# Substitutions in a minibinder against a NUDIX hydrolase

The starting design is a helical minibinder of 72 residues, modelled with its second and third helices resting against a NUDIX hydrolase from Alphaproteobacteria. All structures and binding effects here are computed, and none has been tested at the bench.

Starting design: MKELSEEEKKRIFEKGERLIEEGRYEEALSFAREKLEEMPGYSEDSARFLFDSMTDLLIKAYKLIKEEEAAQ

Target: MDKLPLKKVARKAGPGTQFAALCYRRRKGKDHEILLVTTRGTGRWIPPKGWPMKGVSPDKAAAREAWEEAGVVGEVHEVSLGRYSYTREASGDGKGSQEAYIFPLEVLELATTFKEKGQRKVRWFSPRKAAMLVREPKLKKIIRDFDPAKLS

Computed backbone of the complex, before any changes:
């Protein structure tokens, strides 16, 4: 799948769309790693994600959520890697399927003080392990296919 | 909830720029971290300014530190 420019993501995002960050770090002489957080409900491993923010572009909203949920500070890429469907845990009516667009974010540091500190587990994983831990089939493929060297 | 005036935003942005111009990259990192930690106390508009400007500053400082290390 070709990269999704920011303008296209903004146009296609409807109600119930979230923006996620594929948080990664480069390793000299080694494969990159992926940062995941747990959901507050069932403790499932997911990329940081959240709802659109008024006046904030989708990529910057993803970066802001990564900071709020995991203390991530880094450089978000404005071209999305694609979208995936996920199930909301807190839906009381059983209609929990939603979509998220995910943007690569190179982590430069993890803050020690941030909004949701202590509310979620935050961990680094190999790409293979991260793909195993997330539940969403399209997200597994996005993680498996992700190559930071191809971002330019 | 606090708001930054346009004059305060200008001073914050210009301080970051000056630290970079003067090669004070570790101070730029410290300044950016301090402002990001202050974010939860601000209005959404001010928090957006802080997040955008201070993450940009942090990214720039990291790149310049790396470039200096590679030039040795």
């Amino acid at each position: 799948m070709d990269k999704l420019p920011l303008k296209k993501v903004a146009r296609k995002a409807g109600p119930g769309t979230q923006f996620a960050a594929l948080c990664y770090r480069r390793r000299k002489g080694k494969d990159h790693e992926i940062l995941l957080v747990t959901t507050r409900g069932t403790g499932r491993w997911i990329p940081p994600k959240g709802w659109p923010m008024k006046g904030v572009s989708p990529d910057k909203a993803a970066a802001r959520e990564a900071w709020e949920e995991a203390g991530v500070v880094g450089e978000v890429h404005e071209v999305s890697l694609g979208r995936y469907s996920y199930t909301r845990e807190a839906s009381g009516d059983g209609k929990g399927s939603q979509e998220a667009y995910i943007f690569p974010l190179e982590v430069l540091e993890l803050a020690t003080t941030f909004k949701e500190k202590g509310q979620r587990k935050v961990r680094w994983f190999s790409p293979r392990k991260a793909a195993m831990l997330v539940r969403e089939p399209k997200l597994k493929k996005i993680i498996r296919d992700f190559d930071p060297a191809k971002l330019s | 909830m606090k708001e930054l005036s346009e004059e305060e935003k200008k001073r914050i942005f210009e301080k970051g720029e000056r630290l970079i111009e003067e090669g004070r990259y570790e101070e730029a990192l410290s300044f950016a971290r301090e402002k990001l930690e202050e974010m939860p106390g601000y209005s959404e508009d001010s928090a957006r300014f802080l997040f955008d400007s201070m993450t940009d500053l942090l990214i720039k400082a990291y790149k310049l530190i790396k470039e200096e290390e590679a030039a040795q």

On binder helix 2, Arg33 forms a salt bridge with target Glu109, Leu36 rests on target Val73, and Glu37 meets target Thr113. Binder Met39 and Pro40 lie against target Trp67.

On helix 3, binder Glu44 pairs with target Arg64, and Arg48 leans on target Val56. Binder Phe51 covers a helical patch of the target made of Ala63, Arg64 and Trp67. Binder Leu58, Ile59 and Tyr62 lie across the target strands carrying Val73, Gly74, Glu75, Leu108 and Glu109, while binder Lys63 forms a salt bridge with that same Glu75.

Each trial is compared with the parent, meaning the best design so far.

## Trial 1: Thr55Phe

Relative to the parent, Thr55Phe is predicted to bind far worse. On binder helix 3, threonine only grazes target Val73, whereas phenylalanine presses against both Val73 and Trp67. However, binder Leu36 loses target Val73, and binder Leu58 loses target Leu108 and Glu109. The ring seems to make room for itself at its neighbours' expense.

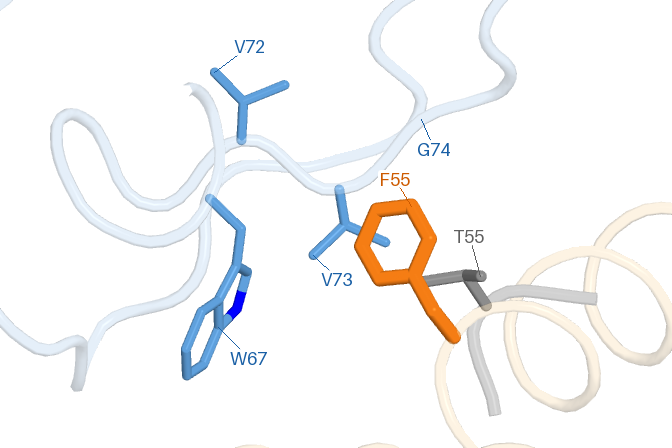
Thr55Phe, with the old side chain in gray, the new one in orange, and target Trp67, Val72, Val73 and Gly74 in blue. The close-ups each come from a single predicted structure, whose polar contacts are dashed; a bond that most other predictions lack is treated as absent in the text.

## Trial 2: Leu36Trp

The Leu36Trp variant's engagement with the target is expected to weaken. Tryptophan keeps leucine's contact with target Val73 and finds no new partner, while binder Glu37 leaves target Thr113 and binder Phe51 leaves target Ala63. The bulky indole on helix 2 may shift how both helices sit.

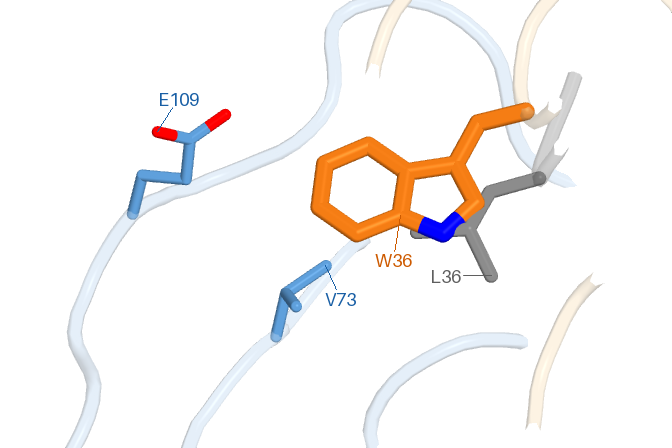
Leu36Trp beside target Val73 and Glu109.

## Trial 3: Tyr62His

After Tyr62His, the predicted affinity is about the same, and the parent is kept. Late in binder helix 3, tyrosine lies on target Leu108 and hydrogen-bonds to Glu109. Histidine does both and also rests against Glu109, suggesting that a smaller polar ring can do the same job.

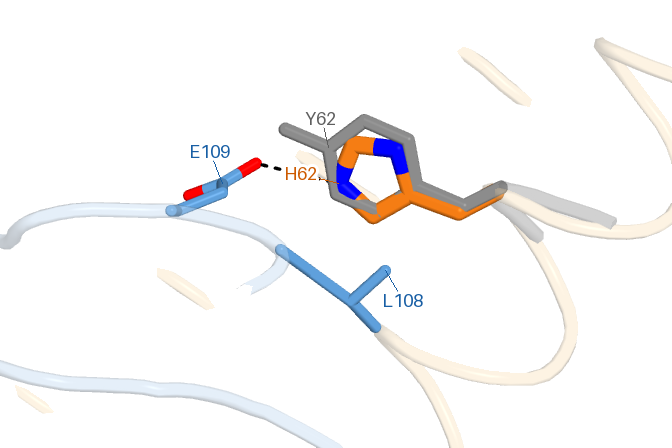
Tyr62His with target Leu108 and Glu109.

## Trial 4: Phe51Tyr

For the binder carrying Phe51Tyr, modelled association is strongly disfavored relative to the parent. The ring stays on target Arg64 and Trp67 but loses Ala63. Binder Leu36 also leaves target Val73, and the salt bridge from binder Glu44 to target Arg64 breaks. The added hydroxyl, which needs space and a polar partner, may be hard to accommodate against this helix.

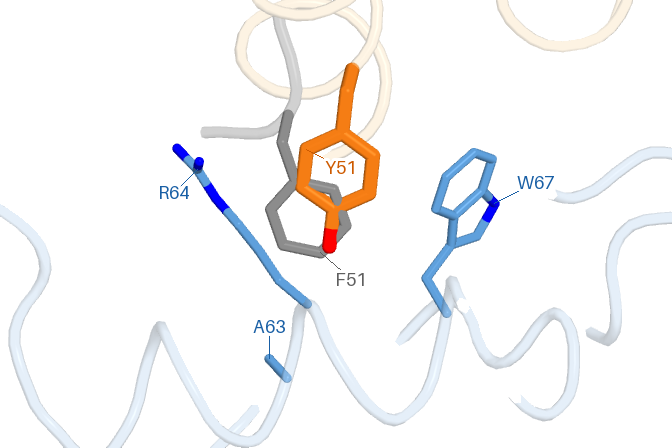
Phe51Tyr against target Ala63, Arg64 and Trp67.

## Trial 5: Phe51Met

Predicted binding with Phe51Met worsens sharply. Methionine also keeps target Arg64 and Trp67 while losing Ala63. Farther along the helix, binder Leu58 parts from target Leu108 and binder Ile59 from target Gly74. A flexible hydrophobic chain apparently cannot replace the flat phenyl ring.

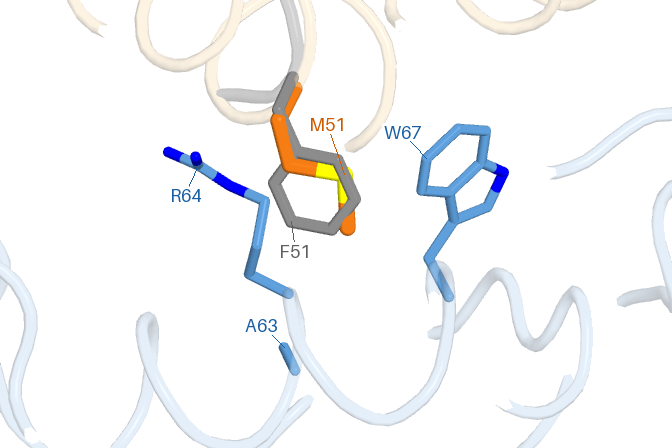
Phe51Met against target Ala63, Arg64 and Trp67.

## Trial 6: Tyr62Ile

Compared with the parent, Tyr62Ile is predicted to bind worse. Isoleucine still touches target Leu108 but has no polar group to bond with Glu109, a likely cause of the decline. Nearby packing also shifts: binder Thr55 settles onto target Val73 as binder Leu36 leaves it, and binder Leu58 loses target Leu108.

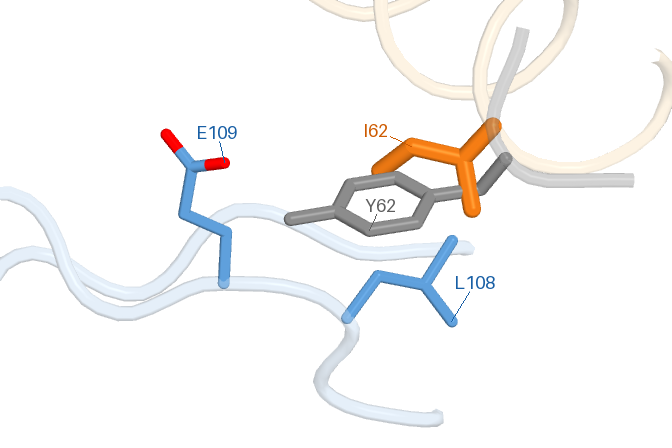
Tyr62Ile with target Leu108 and Glu109.

## Trial 7: Ile59Phe

The Ile59Phe variant's modelled engagement fades markedly. On binder helix 3, isoleucine fits against target Gly74, Glu75 and Leu108. Phenylalanine loses the glycine, and binder Leu58 comes off target Leu108. Glycine leaves the strand's backbone exposed, and a compact side chain may fit that surface better than a ring.

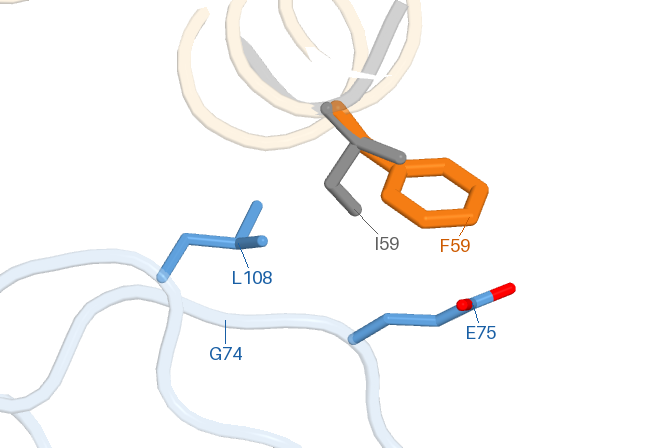
Ile59Phe over target Gly74, Glu75 and Leu108.

## Trial 8: Tyr62Asn

After Tyr62Asn, the computed affinity is lower. Asparagine only brushes target Leu108 and Glu109, giving up both tyrosine's packing and its hydrogen bond, although binder Thr55 gains contact with target Val73. A polar group here seems useful only on a side chain long enough to reach the glutamate.

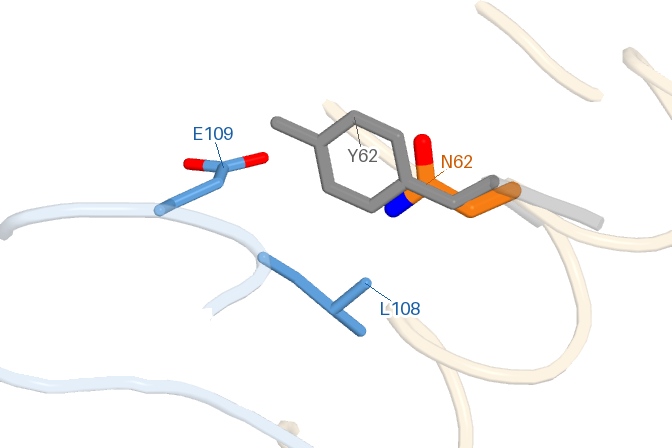
Tyr62Asn with target Leu108 and Glu109.

## Trial 9: Ile59Tyr

With Ile59Tyr, predicted association is much less favorable than the parent's. Tyrosine retains isoleucine's contacts with target Gly74, Glu75 and Leu108, and even adds a hydrogen bond to the Gly74 backbone. The contacts do not explain the result, though it suggests that shape matters here beyond simply touching the glycine.

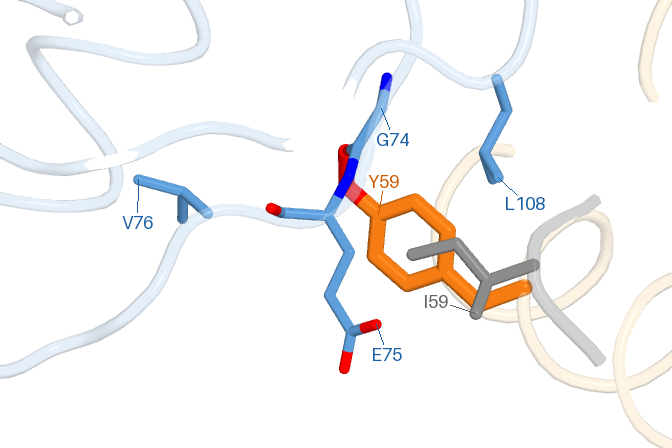
Ile59Tyr over target Gly74, Glu75, Val76 and Leu108.

## Trial 10: Pro40Leu

Predicted binding with Pro40Leu improves, and this variant becomes the parent. At the end of binder helix 2, proline touches only target Trp67. Leucine keeps that contact and extends to Phe114 and Lys115 in a target loop. The gain plausibly comes from covering more nonpolar surface, which both aromatic rings and lysine's hydrocarbon stem can offer.

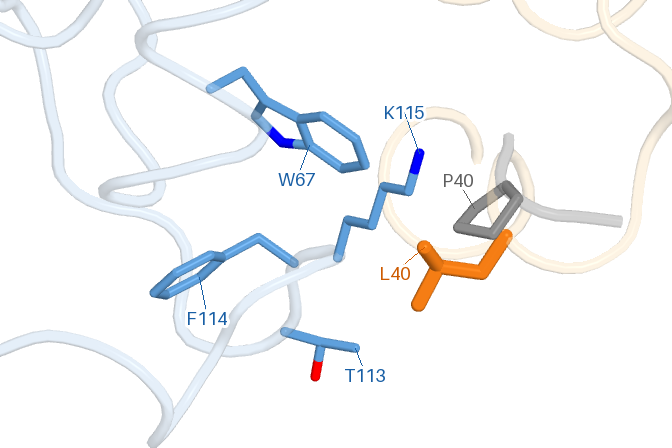
Pro40Leu among target Trp67, Thr113, Phe114 and Lys115.

## Trial 11: Ile59Leu

Relative to the parent, which now carries Leu40, Ile59Leu is expected to bind far worse. Leucine holds target Glu75 and Leu108 but loses Gly74, while binder Thr55 gains contact with target Val73. Since the two side chains are isomers, the likely issue is shape: isoleucine branches closer to the backbone than leucine, phenylalanine or tyrosine.

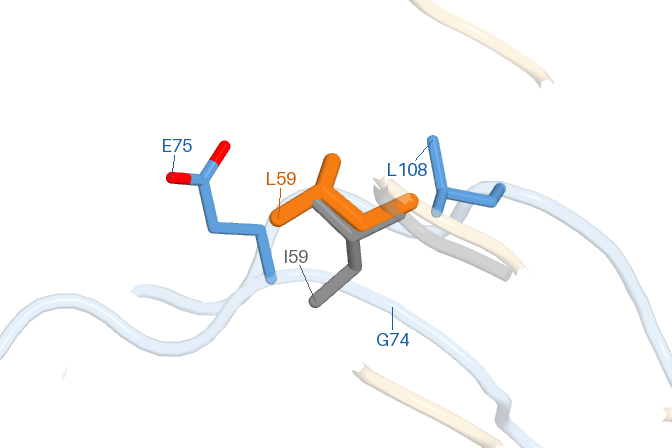
Ile59Leu over target Gly74, Glu75 and Leu108.

## Trial 12: Arg33Lys

The Arg33Lys variant's engagement is predicted to fall steeply. Like arginine, lysine lies against target Glu109 and forms a salt bridge with it, so the local contacts offer no explanation. Farther along helix 2, binder Met39 loses a contact it makes with target Arg64 in the parent, and binder Leu40 loses target Trp67. Arginine's longer reach and broad charged group may help position the helix.

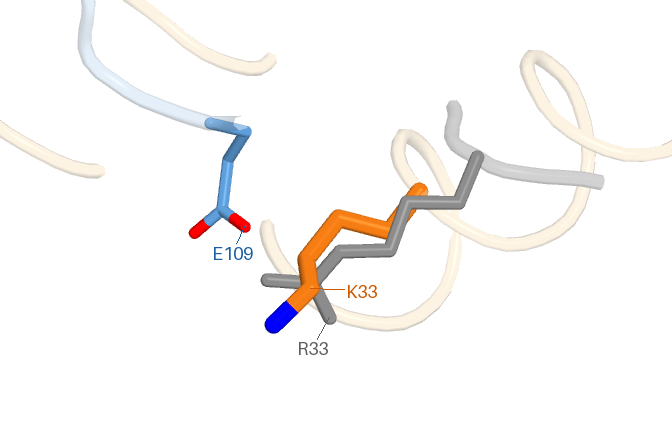
Arg33Lys beside target Glu109.

## Trial 13: Glu44Met

After Glu44Met, the modelled affinity is much lower. Early in binder helix 3, glutamate pairs with the positive charge of target Arg64. Uncharged methionine finds no lasting contact with the target, so the lost salt bridge probably accounts for at least part of the drop.

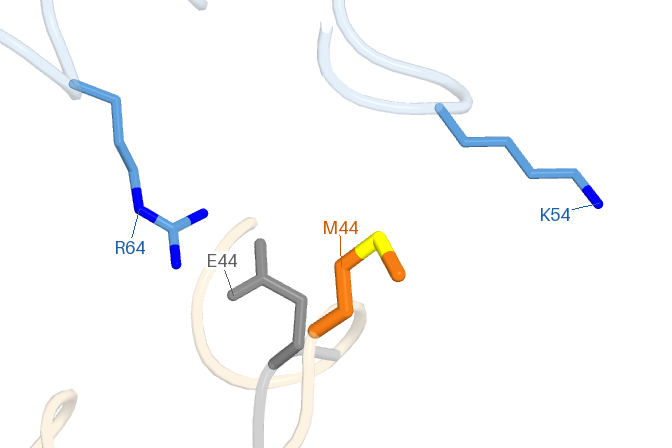
Glu44Met with target Lys54 and Arg64.

## Trial 14: Glu44Ala

For the binder carrying Glu44Ala, computed association is disfavored relative to the parent. Alanine likewise gives up the salt bridge to target Arg64 with no stable contact in its place, and binder Leu40 slips off target Phe114. Both replacements point to a need for the negative charge, though the contacts do not show why methionine costs more.

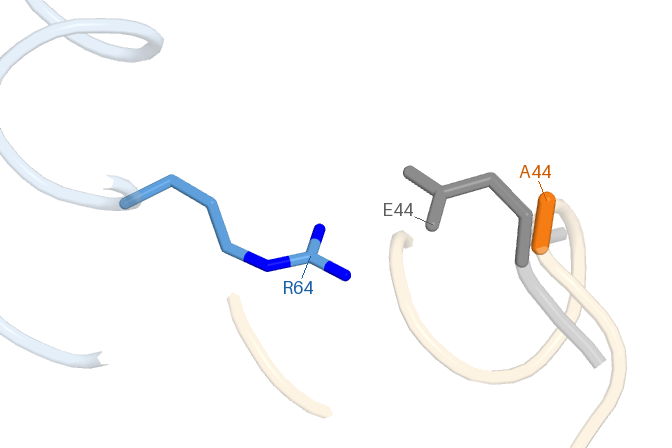
Glu44Ala with target Arg64.

## Trial 15: Met39Ser

Binding with Met39Ser is predicted to improve, and the substitution joins Pro40Leu in the parent. On binder helix 2, methionine lies against target Arg64 and Trp67, whereas serine only skims Trp67. Neighbouring binder Leu40 now reaches target Thr113, so the smaller residue may let it settle farther into the loop. Binder Arg48 also comes close to target Arg64, a potentially repulsive pairing that is apparently tolerated.

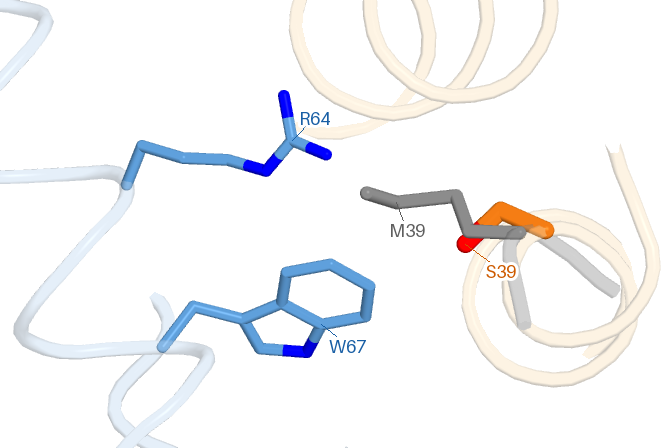
Met39Ser beside target Arg64 and Trp67.

## Trial 16: Phe51Leu

Against the parent, Phe51Leu is predicted to bind far worse. Leucine retains target Arg64 and Trp67 but misses Ala63, and binder Glu44 loses its salt bridge to target Arg64. Every replacement tried for Phe51 loses the alanine contact, which suggests that the plain phenyl ring fits this patch particularly well.

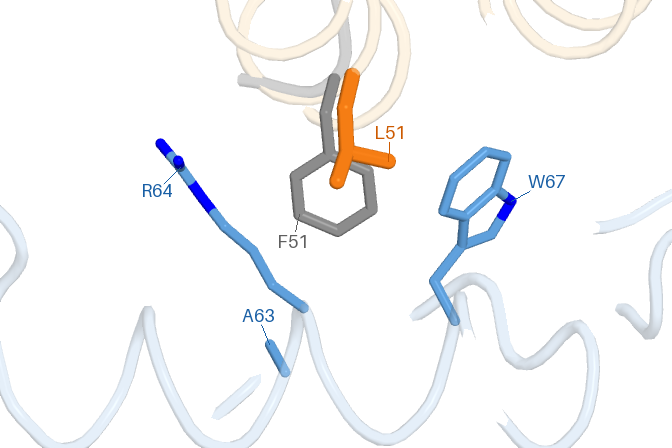
Phe51Leu against target Ala63, Arg64 and Trp67.

## The resulting design

The best design overall is Met39Ser + Pro40Leu, which is predicted to bind far better than the starting design. Its interface is modelled with confidence.

Final sequence: MKELSEEEKKRIFEKGERLIEEGRYEEALSFAREKLEESLGYSEDSARFLFDSMTDLLIKAYKLIKEEEAAQ

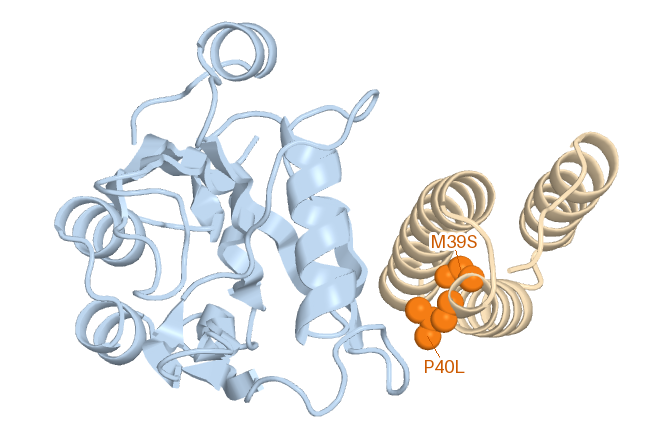
The whole final complex, with the target in pale blue, the binder in pale orange, and the Met39Ser + Pro40Leu side chains as orange spheres.

## What this target wants from a binder

The predictions favor a closely fitted hydrophobic centre on binder helix 3. Position 51 calls for phenylalanine against target Ala63, Arg64 and Trp67, and position 59 for isoleucine over target Gly74, Glu75 and Leu108. Even similar side chains are costly at both. Binder Leu36 and Leu58 pack around target Val73, where the larger aromatics tried at binder positions 36 and 55 disturb other contacts and are best avoided.

Around this centre, the models favor specific polar partners: binder Glu44 for target Arg64, and arginine rather than lysine at binder position 33 for target Glu109. Position 62 does best with a ring that can both lie on target Leu108 and hydrogen-bond to Glu109, as tyrosine and histidine do. The salt bridge from binder Lys63 to target Glu75 persists, but no trial tests its value.

At the end of helix 2, the predictions favor leucine at binder position 40, spanning target Trp67 and the loop from Thr113 to Lys115, with a small serine beside it at position 39. Across the site, they discourage removing the charge at position 44, reshaping the central side chains, or adding a contact at the cost of neighbouring packing.